# Design review: an antibody Fv against an aminoglycoside phosphotransferase family protein

The target, from Actinomycetes, possibly one domain of a larger protein: FRPLHEMCDLWAAEFEEKYAAAPEVLDPGVARAGIALFRSLPRTADSTVLLGTDVHGANILAAEREPWLVIDPKPYLGDPAYDVLQHMLNCEDRLYADPAGLADRMAGLTGLDPERVRLWLFARCVQEAPEWPVTRAVARRLAP

The starting Fv: VH: EVQLVESGGGLVQPGGSLRLSCAASGLTVSNNSMRWVRQAPGKGLEWVSLIKTDGTTLYADSVKGRFIISRHNSKNILYLQMNSLRAEDTAVYFCARRNSAGSLDVWGQGTAVTVSA VL: DIQLTQSPSFLSASVGDRVTITCRASQGVYAALAWYQQKPGRAPKLLIYAAVILKSGVPSRFSGSGSGTVFTLTISSLQPEDFATYYCQQYDTNRVTFGQGTKLEIK

The two are predicted to dock like this:
Amino acid sequence: FRPLHEMCDLWAAEFEEKYAAAPEVLDPGVARAGIALFRSLPRTADSTVLLGTDVHGANILAAEREPWLVIDPKPYLGDPAYDVLQHMLNCEDRLYADPAGLADRMAGLTGLDPERVRLWLFARCVQEAPEWPVTRAVARRLAP
Amino acid sequence: EVQLVESGGGLVQPGGSLRLSCAASGLTVSNNSMRWVRQAPGKGLEWVSLIKTDGTTLYADSVKGRFIISRHNSKNILYLQMNSLRAEDTAVYFCARRNSAGSLDVWGQGTAVTVSA
Amino acid sequence: DIQLTQSPSFLSASVGDRVTITCRASQGVYAALAWYQQKPGRAPKLLIYAAVILKSGVPSRFSGSGSGTVFTLTISSLQPEDFATYYCQQYDTNRVTFGQGTKLEIK
């Protein structure tokens, strides 16, 4: 299985290319902080687990037509706090309304460290910001 | 609000033993990754030992086999048992908490250990 | 273990000066690099983590930069309370290591 940190380094490099082309999407300080965390958090996890999958609304809708399609994992080895991010990103209304509260609730439900989930959410929102406007506002509010 | 307080340092002969304590308030030792870091007189910082939240321990090569890190969860205390002490173990010993980002954001004020004949 | 080498080891500067301290790692540590300030007889204090993120409550005259193997700490306008020893520290691995320190003294 691929280590999460290798994928995060690749995704951080992709962000840097996109951000260079559209630097107005985020303040440079917020962008630097987010990408620094995106590169460092995967390597500082207390535990390494087989991460879940890219299971989200689109995959669920496809599975309603063909039940075997729910099983489409992209497994990585890494920080369990990463696994909850896609679920929060898929809840755009709640994410926009109260991102810190959503992160805290997710951490409570999963037994994860709420501060680490918030840091990951911030970093992931920065990484997505060039192409996902909701994440820009969220990143600005979660910035450390 | 968050505080770490070390105790148990003192003067000891080579080959002797000491147990250092780090009392925590405002954080739970068993829920945090904890460290011991030392500083010899006039020298820099040297990592000594860690204990992770799952109980995994690790030691610097210079102390491995002589020092034992442990914790008492209900008392909320981190310990460092130091055996077979040597002159080069003379230092101020700090306990520290590793935060969620991976850095050491809470430190005690340290307790001094002097190993001399 | 990952060795960190700071330069300079000693620096004399005046209040109001801009000061830069460099930390070089023997291998890449990505952004898992922290900076600490320590005054004599006191515990280290975290200033910067993730190479670039200022810890809450640290004055904005402090900033960090770099990634991979070369990192810098900058104090934009030195204040009297900034005279201390500064350490970099990598936490890319569980076997964390510190730079040898940079002593910053008043000229």
């Amino acid at each position: 299985f691929r280590p999460l940190h290798e994928m995060c380094d690749l995704w951080a490099a992709e962000f840097e290319e996109k951000y260079a082309a559209a630097p107005e999407v985020l303040d440079p300080g917020v962008a630097r902080a987010g990408i620094a965390l995106f590169r460092s958090l995967p390597r500082t996890a207390d535990s390494t687990v087989l991460l879940g999958t890219d299971v989200h609304g689109a995959n669920i809708l496809a599975a309603e037509r063909e039940p075997w399609l729910v099983i489409d994992p992209k497994p990585y080895l890494g920080d369990p706090a990463y696994d909850v991010l896609q679920h929060m990103l898929n809840c755009e209304d709640r994410l926009y309304a109260d991102p810190a509260g959503l992160a805290d609730r997710m951490a409570g439900l999963t037994g994860l460290d709420p501060e680490r989930v918030r840091l990951w959410l911030f970093a992931r929102c920065v990484q997505e910001a060039p192409e996902w406007p909701v994440t820009r506002a969220v990143a600005r509010r979660l910035a450390p | 609000e968050v505080q770490l307080v070390e105790s148990g340092g003192g003067l000891v002969q080579p080959g002797g033993s000491l147990r250092l304590s780090c009392a925590a308030s405002g954080l739970t030792v068993s829920n945090n990754s904890m460290r011991w870091v030392r500083q010899a007189p006039g020298k820099g910082l040297e990592w000594v030992s860690l204990i992770k939240t799952d109980g995994t321990t690790l030691y610097a090569d210079s102390v491995k086999g002589r020092f034992i890190i442990s914790r008492h969860n209900s008392k909320n205390i981190l310990y460092l048992q130091m055996n077979s002490l040597r002159a080069e173990d003379t230092a101020v010993y700090f306990c520290a908490r590793r935060n969620s980002a991976g850095s050491l954001d809470v430190w005690g004020q340290g307790t001094a250990v002097t190993v001399s004949a | 273990d990952i060795q960190l080498t700071q330069s300079p080891s000693f620096l004399s500067a005046s209040v109001g000066d801009r000061v830069t301290i460099t930390c070089r790692a023997s291998q890449g540590v990505y952004a898992a690099l922290a900076w600490y300030q320590q005054k004599p007889g006191r515990a280290p204090k975290l200033l910067i983590y993730a190479a670039v993120i200022l810890k809450s409550g640290v004055p904005s005259r402090f900033s960090g930069s770099g990634s991979g193997t070369v990192f810098t700490l900058t104090i934009s306008s030195l204040q009297p309370e900034d005279f201390a020893t500064y350490y970099c520290q990598q936490y890319d691995t569980n076997r964390v290591t510190f730079g040898q320190g940079t002593k910053l003294e008043i000229k």

Binder residues carry the prefix H: for the heavy chain or L: for the light chain, and unprefixed residues belong to the target. Numbering is sequential along each chain and follows no antibody scheme. All structures and binding changes here are computed, and none has been checked by measurement.

The site is mostly helical, with adjoining loops. In the starting model, CDR-H3 meets a charged region: H:R98 forms a salt bridge with D46 and engages T44, while H:S100 sits against D113, E115 and R116. CDR-L2 covers a more hydrophobic stretch, with L:A50 on A36, L:V52 on R32 and L:I53 on A33, L37 and P144. In CDR-L1, L:Y30 lies on D9 and R43, and L:A31 on A36. From CDR-L3, L:Y91 rests on T44 and L:D92 pairs with R43.

## 1. H:S100Q

Predicted binding after H:S100Q is better than that of the starting design. The serine in CDR-H3 hydrogen-bonds to D113 and E115 and packs against E115 and R116. Glutamine gives up the bond to E115, keeps the one to D113 and now packs against D113 as well. The backbone hydrogen bond to R116 survives, and L:Y30 picks up contact with R39.

A longer, neutral amide plausibly suits this patch of mixed charge because it covers more surface while still hydrogen-bonding. This variant becomes the current lead.

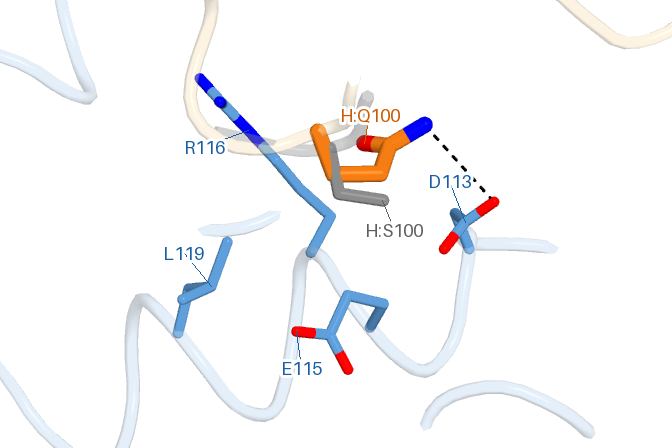
H:S100Q with target D113, E115, R116 and L119, showing the old side chain in gray, the new one in orange and the target's residues in blue. Dashes in these pictures mark polar contacts in a single prediction; the text goes by what most predictions agree on, which may be fewer bonds.

## 2. L:Y49F

With L:Y49F, modelled target binding is diminished. This framework tyrosine, just before CDR-L2, grazes L37 and P144. Phenylalanine retains only the light touch on L37, and L:Y30 loses R39. The swap removes just a hydroxyl, which may help seat the edge of the interface, although it makes no evident hydrogen bond to the target. The tyrosine stays.

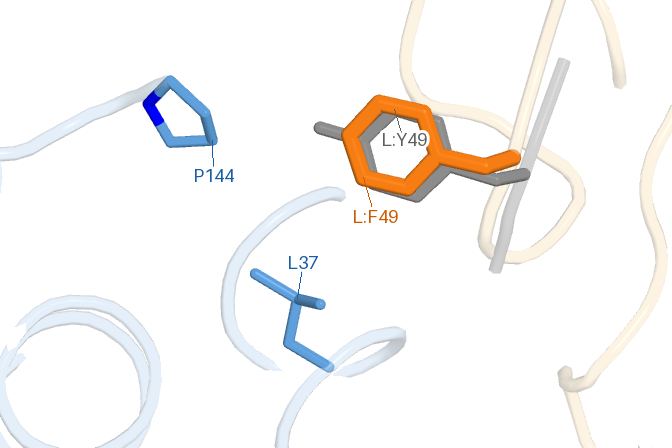
L:Y49F beside target L37 and P144.

## 3. H:S33L

The swap is H:S33L, and predicted affinity improves. Both serine and leucine at this CDR-H1 position make only marginal contact with D46, and H:R98 stops packing on T44, so the contacts do not explain the gain. Leucine may support the neighbouring binder loops, but that is conjecture. The current lead now carries H:L33 and H:Q100.

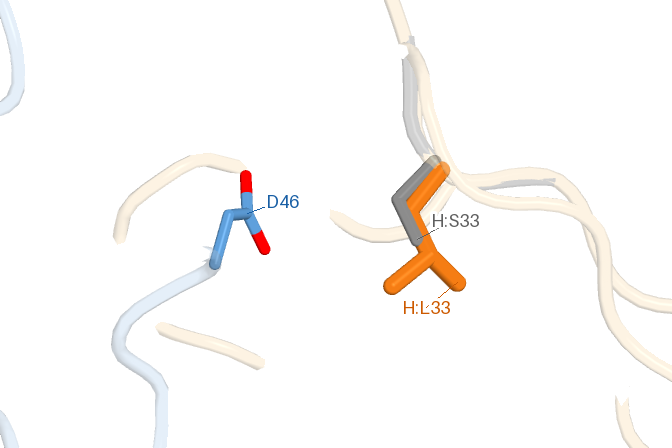
H:S33L near target D46.

## 4. H:Q100E and H:A101I

After H:Q100E and H:A101I, binding is predicted to be far worse than that of the current lead. In the lead, H:Q100 bonds to D113 and H:A101 lies just within reach of L41, T44 and L119. The variant cannot be placed reliably on the target, so there are no new contacts to read.

Glutamate would bring a negative charge next to D113 and E115, and branched isoleucine may not fit where alanine does. Either could be responsible, and neither is kept.

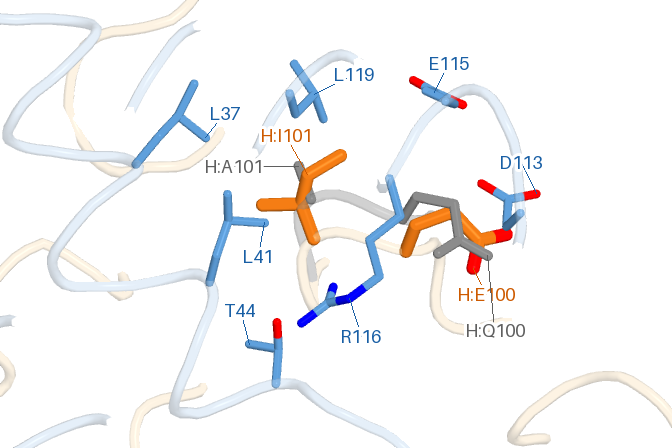
H:Q100E and H:A101I with target L37, L41, T44, D113, E115, R116 and L119.

## 5. H:G102L and L:A31S

Pairing H:G102L with L:A31S leaves computed binding greatly diminished. Beforehand, H:G102 brushes T44 and L:A31 packs on A36; afterwards, the model finds no dependable binding arrangement. Leucine could crowd CDR-H3 or restrict a backbone shape that glycine allows, while serine puts a hydroxyl into a small nonpolar contact. The effects cannot be separated, and both swaps are dropped.

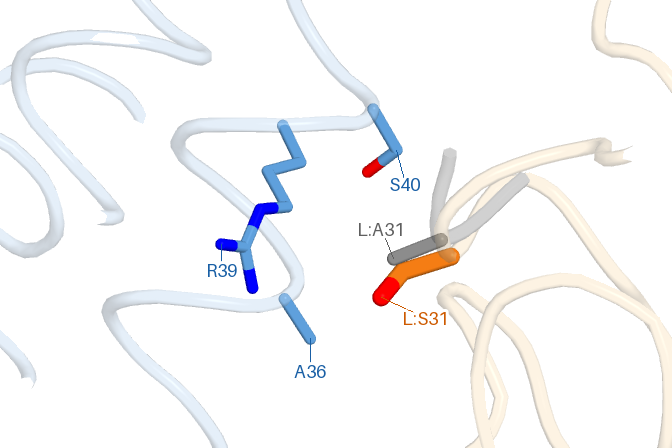
L:A31S with target A36, R39 and S40.

## 6. L:I53F

For L:I53F, predicted affinity worsens sharply. The CDR-L2 isoleucine nestles against A33, L37 and P144, whereas the phenylalanine variant has no convincing docked position. Both side chains are hydrophobic, so shape is the likely problem: a broad, rigid ring may not fit a space that suits a compact branched chain. Isoleucine remains.

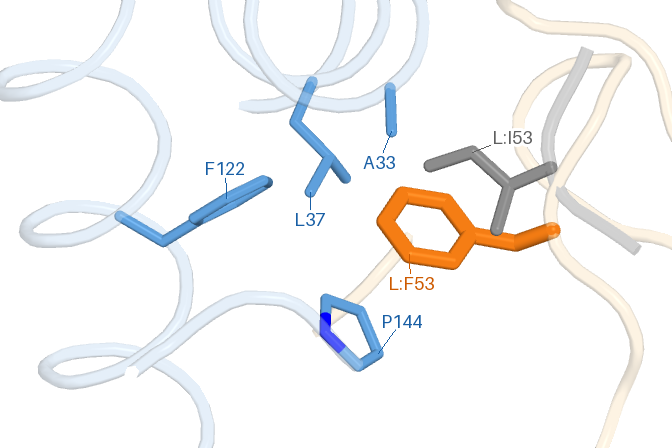
L:I53F with target A33, L37, F122 and P144.

## 7. H:K52R and L:D92K

Modelled binding after H:K52R and L:D92K is on par with that of the current lead. In CDR-H2, the lysine's faint contact with D46 gives way to an arginine with no consistent target contact. In CDR-L3, lysine abolishes the aspartate's salt bridge and packing with R43, leaving a glancing touch. L:Y30 also loses H5 and R39, and L:A50 loses A36.

The contacts do not explain why so many losses cost so little. The R43 salt bridge may contribute less than it appears to, as exposed ion pairs often do, or one swap may offset the other. The lead is unchanged.

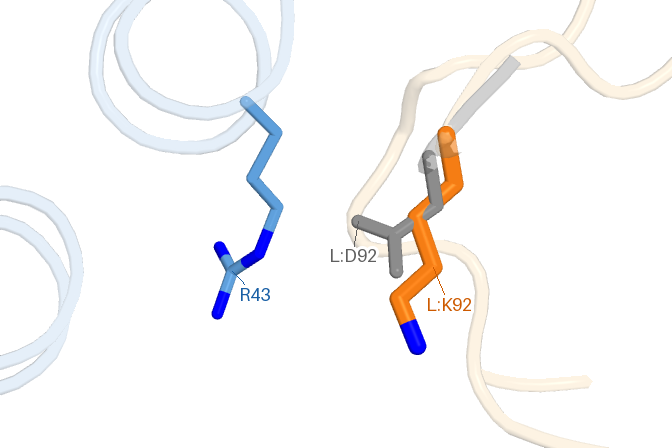
L:D92K beside target R43.

## 8. L:Y91S

In variant L:Y91S, predicted target binding is diminished. The CDR-L3 tyrosine packs on T44, which serine hardly reaches. The surroundings also rearrange: H:L33 packs on D46, H:T53 hydrogen-bonds to it and H:R98 returns to packing on T44. However, H:R98 loses its salt bridge with D46, L:Y30 loses H5 and L:A50 loses A36.

The ring probably both covers T44 and braces the nearby loops, and the new contacts do not appear to compensate. The swap is not kept.

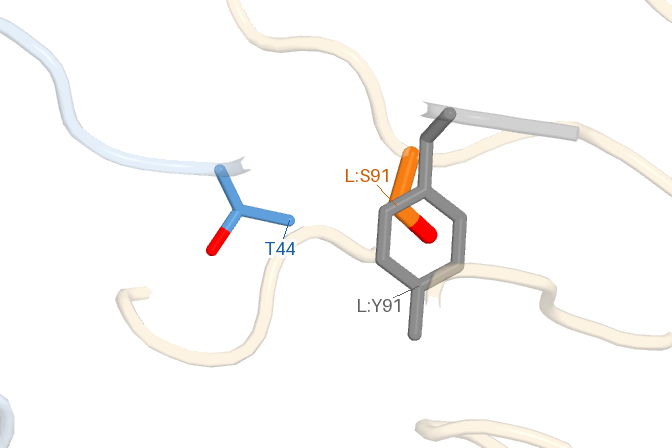
L:Y91S beside target T44.

## 9. H:Q100R and H:A101H

The swaps are H:Q100R and H:A101H, and computed affinity falls steeply. No trustworthy complex emerges to replace the glutamine's hold on D113, E115 and R116 or the alanine's light contacts. Arginine might complement the two acids, but it would also approach R116, and histidine needs much more room than alanine.

As in variant 4, a charge at H:100 comes with extra bulk at H:101. Crowding at H:101 could explain both results, so charge alone cannot be blamed. The lead keeps both of its residues.

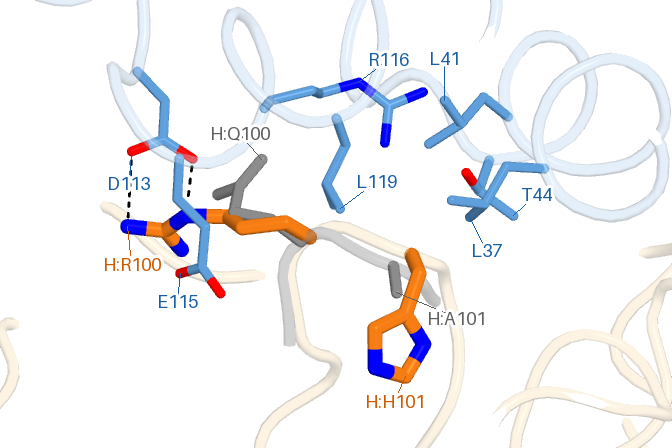
H:Q100R and H:A101H with target L37, L41, T44, D113, E115, R116 and L119.

## 10. H:L33G

Binding after H:L33G is expected to be far worse than that of the current lead. Glycine loses the leucine's slight touch on D46, L:Y30 loses H5 and R39, and H:R98 regains packing on T44.

The direct loss seems too small for such a drop. Since leucine also outperforms serine, this side chain may have a structural role within the Fv, where glycine would leave a gap and loosen the backbone. Leucine stays.

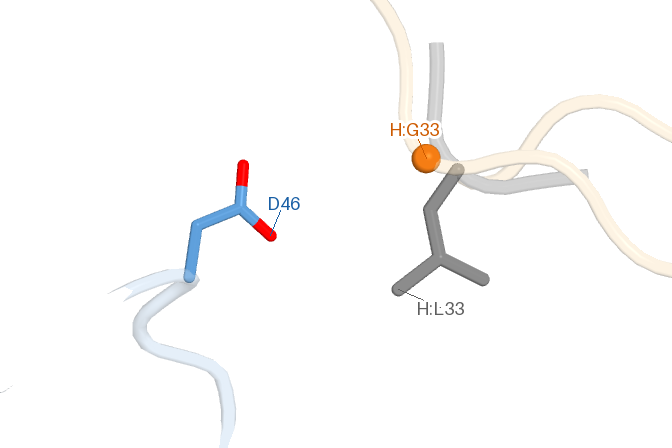
H:L33G near target D46.

## 11. L:Y30H and L:A32G

With L:Y30H and L:A32G together, modelled target binding is enhanced. In the lead, the CDR-L1 tyrosine hydrogen-bonds to H5 and spreads over H5, D9, R39 and R43. Histidine engages only R43, packing against it and forming a new hydrogen bond. L:32 skims S40 as either alanine or glycine. L:A50 loses A36, and L:D92 stops packing on R43 but keeps the salt bridge.

A neutral imidazole can accept a hydrogen bond from arginine, and that focused interaction may be worth more than the tyrosine's wider coverage. Glycine might also let the loop adjust, and this variant alone cannot divide the credit. Both swaps enter the current lead.

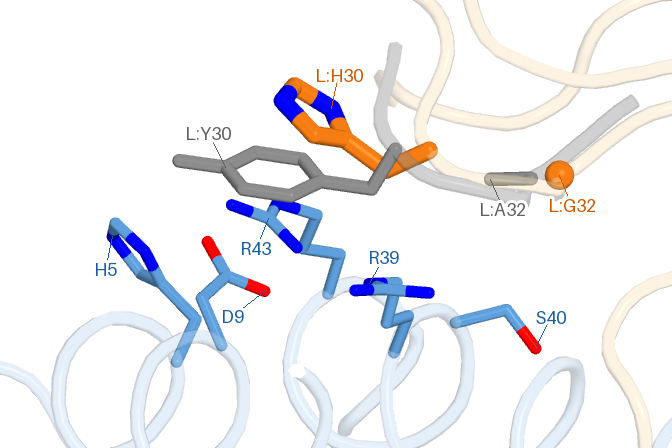
L:Y30H and L:A32G with target H5, D9, R39, S40 and R43.

## 12. L:H30V

The swap is L:H30V, and predicted affinity worsens. Valine loses both the hydrogen bond and the packing with R43 and makes no lasting target contact of its own. L:A31 shifts from A36 to R39 and S40, while L:A50 recovers A36. A short nonpolar side chain seems unable to replace histidine's reach or polarity, so histidine is retained.

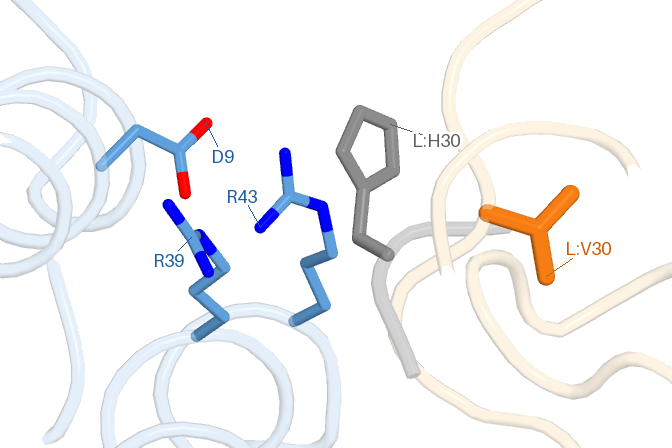
L:H30V with target D9, R39 and R43.

## 13. L:H30Y

Computed binding after L:H30Y is worse than that of the current lead. The restored tyrosine packs on R43 without hydrogen-bonding to it, and the salt bridge from L:D92 to R43 disappears.

Because L:G32 is still present, this comparison isolates L:30 and shows histidine is preferred in that setting. Both valine and tyrosine lack the bond to R43, which supports the inference that it matters. Whether the glycine itself helps remains open, and the lead stands.

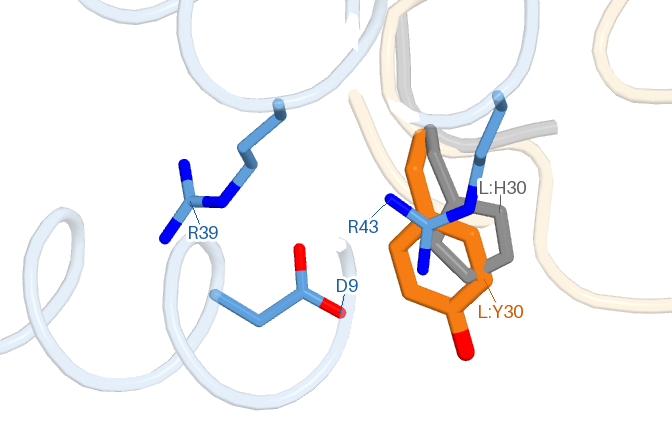
L:H30Y with target D9, R39 and R43.

## 14. H:L33F and H:K52Y

Combining H:L33F with H:K52Y leaves predicted binding greatly diminished. Phenylalanine only grazes D46, as leucine does, and tyrosine loses the lysine's weak contact with that residue. H:R98 now sits close to R116, bringing positive charges together.

The added rings may crowd the heavy-chain loops and push the binder into this unfavourable arrangement. Neither swap can be singled out, and neither is carried forward.

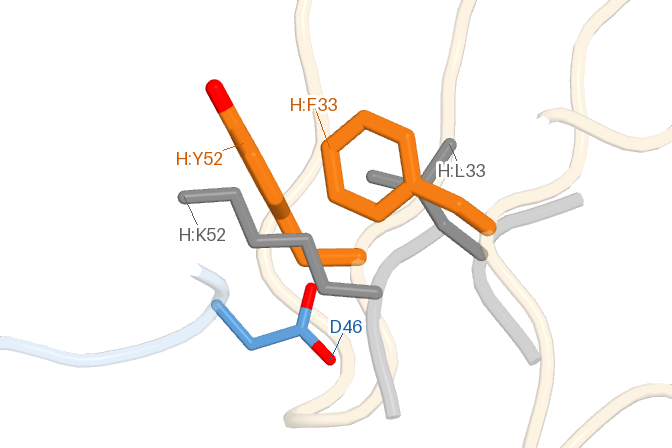
H:L33F and H:K52Y near target D46.

## 15. L:I53F

The swap is L:I53F again, now on the lead with L:H30 and L:G32, and modelled affinity worsens sharply. As in variant 6, the isoleucine's fit against A33, L37 and P144 gives way to no reliable placement. The apparent mismatch with the ring thus persists despite the changes in CDR-L1, and the swap is discarded.

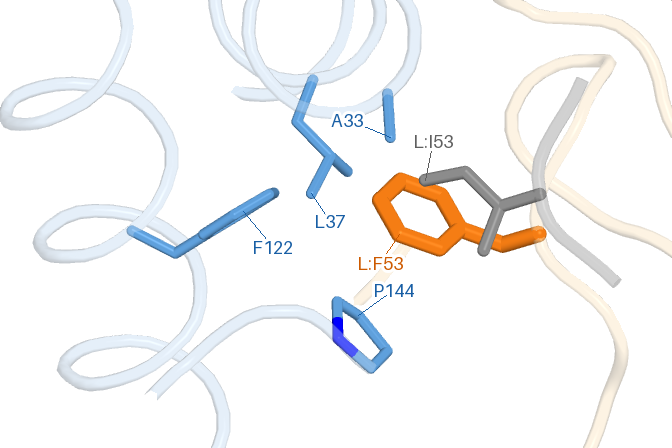
L:I53F with target A33, L37, F122 and P144.

## 16. L:I53K

Predicted binding after L:I53K is far worse than that of the current lead. Here too, the model cannot settle on a complex. Lysine would bring a long, flexible, charged side chain into the nonpolar patch of A33, L37 and P144. Together with the phenylalanine results, this suggests that the position needs both hydrophobicity and a compact shape. Isoleucine stays.

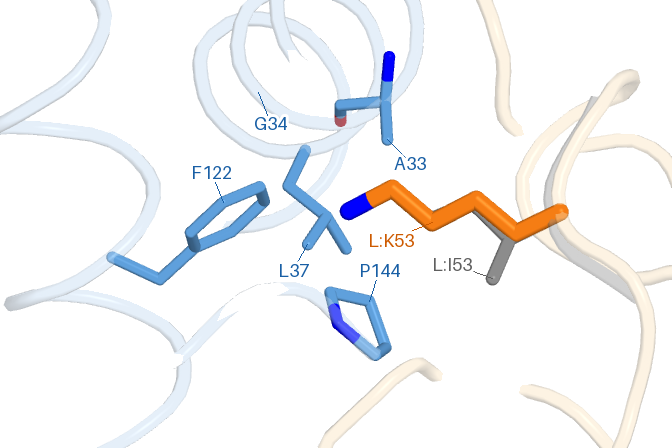
L:I53K, laid onto the earlier design's pose, with target A33, G34, L37, F122 and P144.

## The final design

The best design overall is variant 11, carrying H:S33L, H:S100Q, L:Y30H and L:A32G. It is predicted to bind far better than the starting Fv, and its interface is modelled with confidence.

Final sequence: VH: EVQLVESGGGLVQPGGSLRLSCAASGLTVSNNLMRWVRQAPGKGLEWVSLIKTDGTTLYADSVKGRFIISRHNSKNILYLQMNSLRAEDTAVYFCARRNQAGSLDVWGQGTAVTVSA VL: DIQLTQSPSFLSASVGDRVTITCRASQGVHAGLAWYQQKPGRAPKLLIYAAVILKSGVPSRFSGSGSGTVFTLTISSLQPEDFATYYCQQYDTNRVTFGQGTKLEIK

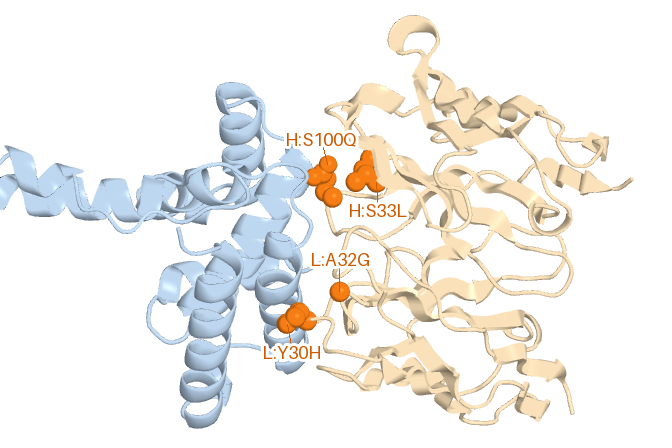
The whole final complex, with the target in pale blue, the binder in pale orange and the side chains that differ from the start as orange spheres.

## What this target wants

On the heavy chain, the predictions favor glutamine over serine at H:100, where a neutral amide bonds to D113 and lies along E115 and R116. H:R98 pairs with D46 and bonds to the T44 backbone, although no swap tests it. Leucine is preferred to serine or glycine at H:33, despite its minimal target contact.

On the light chain, they favor a compact hydrophobic residue at L:53, with isoleucine against A33, L37 and P144, flanked by L:A31 on A36 and L:V52 on R32. They also favor histidine at L:30, alongside L:G32, to hydrogen-bond with R43, a tyrosine ring at L:91 over T44, and tyrosine at framework position L:49. The salt bridge from L:D92 to R43 is present but may be dispensable.

The clearest things to avoid are phenylalanine or lysine at L:53 and glycine at H:33. Larger residues at H:101 or H:102, charge at H:100, serine at L:31 and rings at H:33 or H:52 also warrant caution, though each is seen only in a paired swap. Overall, the predictions favor close fit and well-placed hydrogen bonds over simply adding bulk or contacts.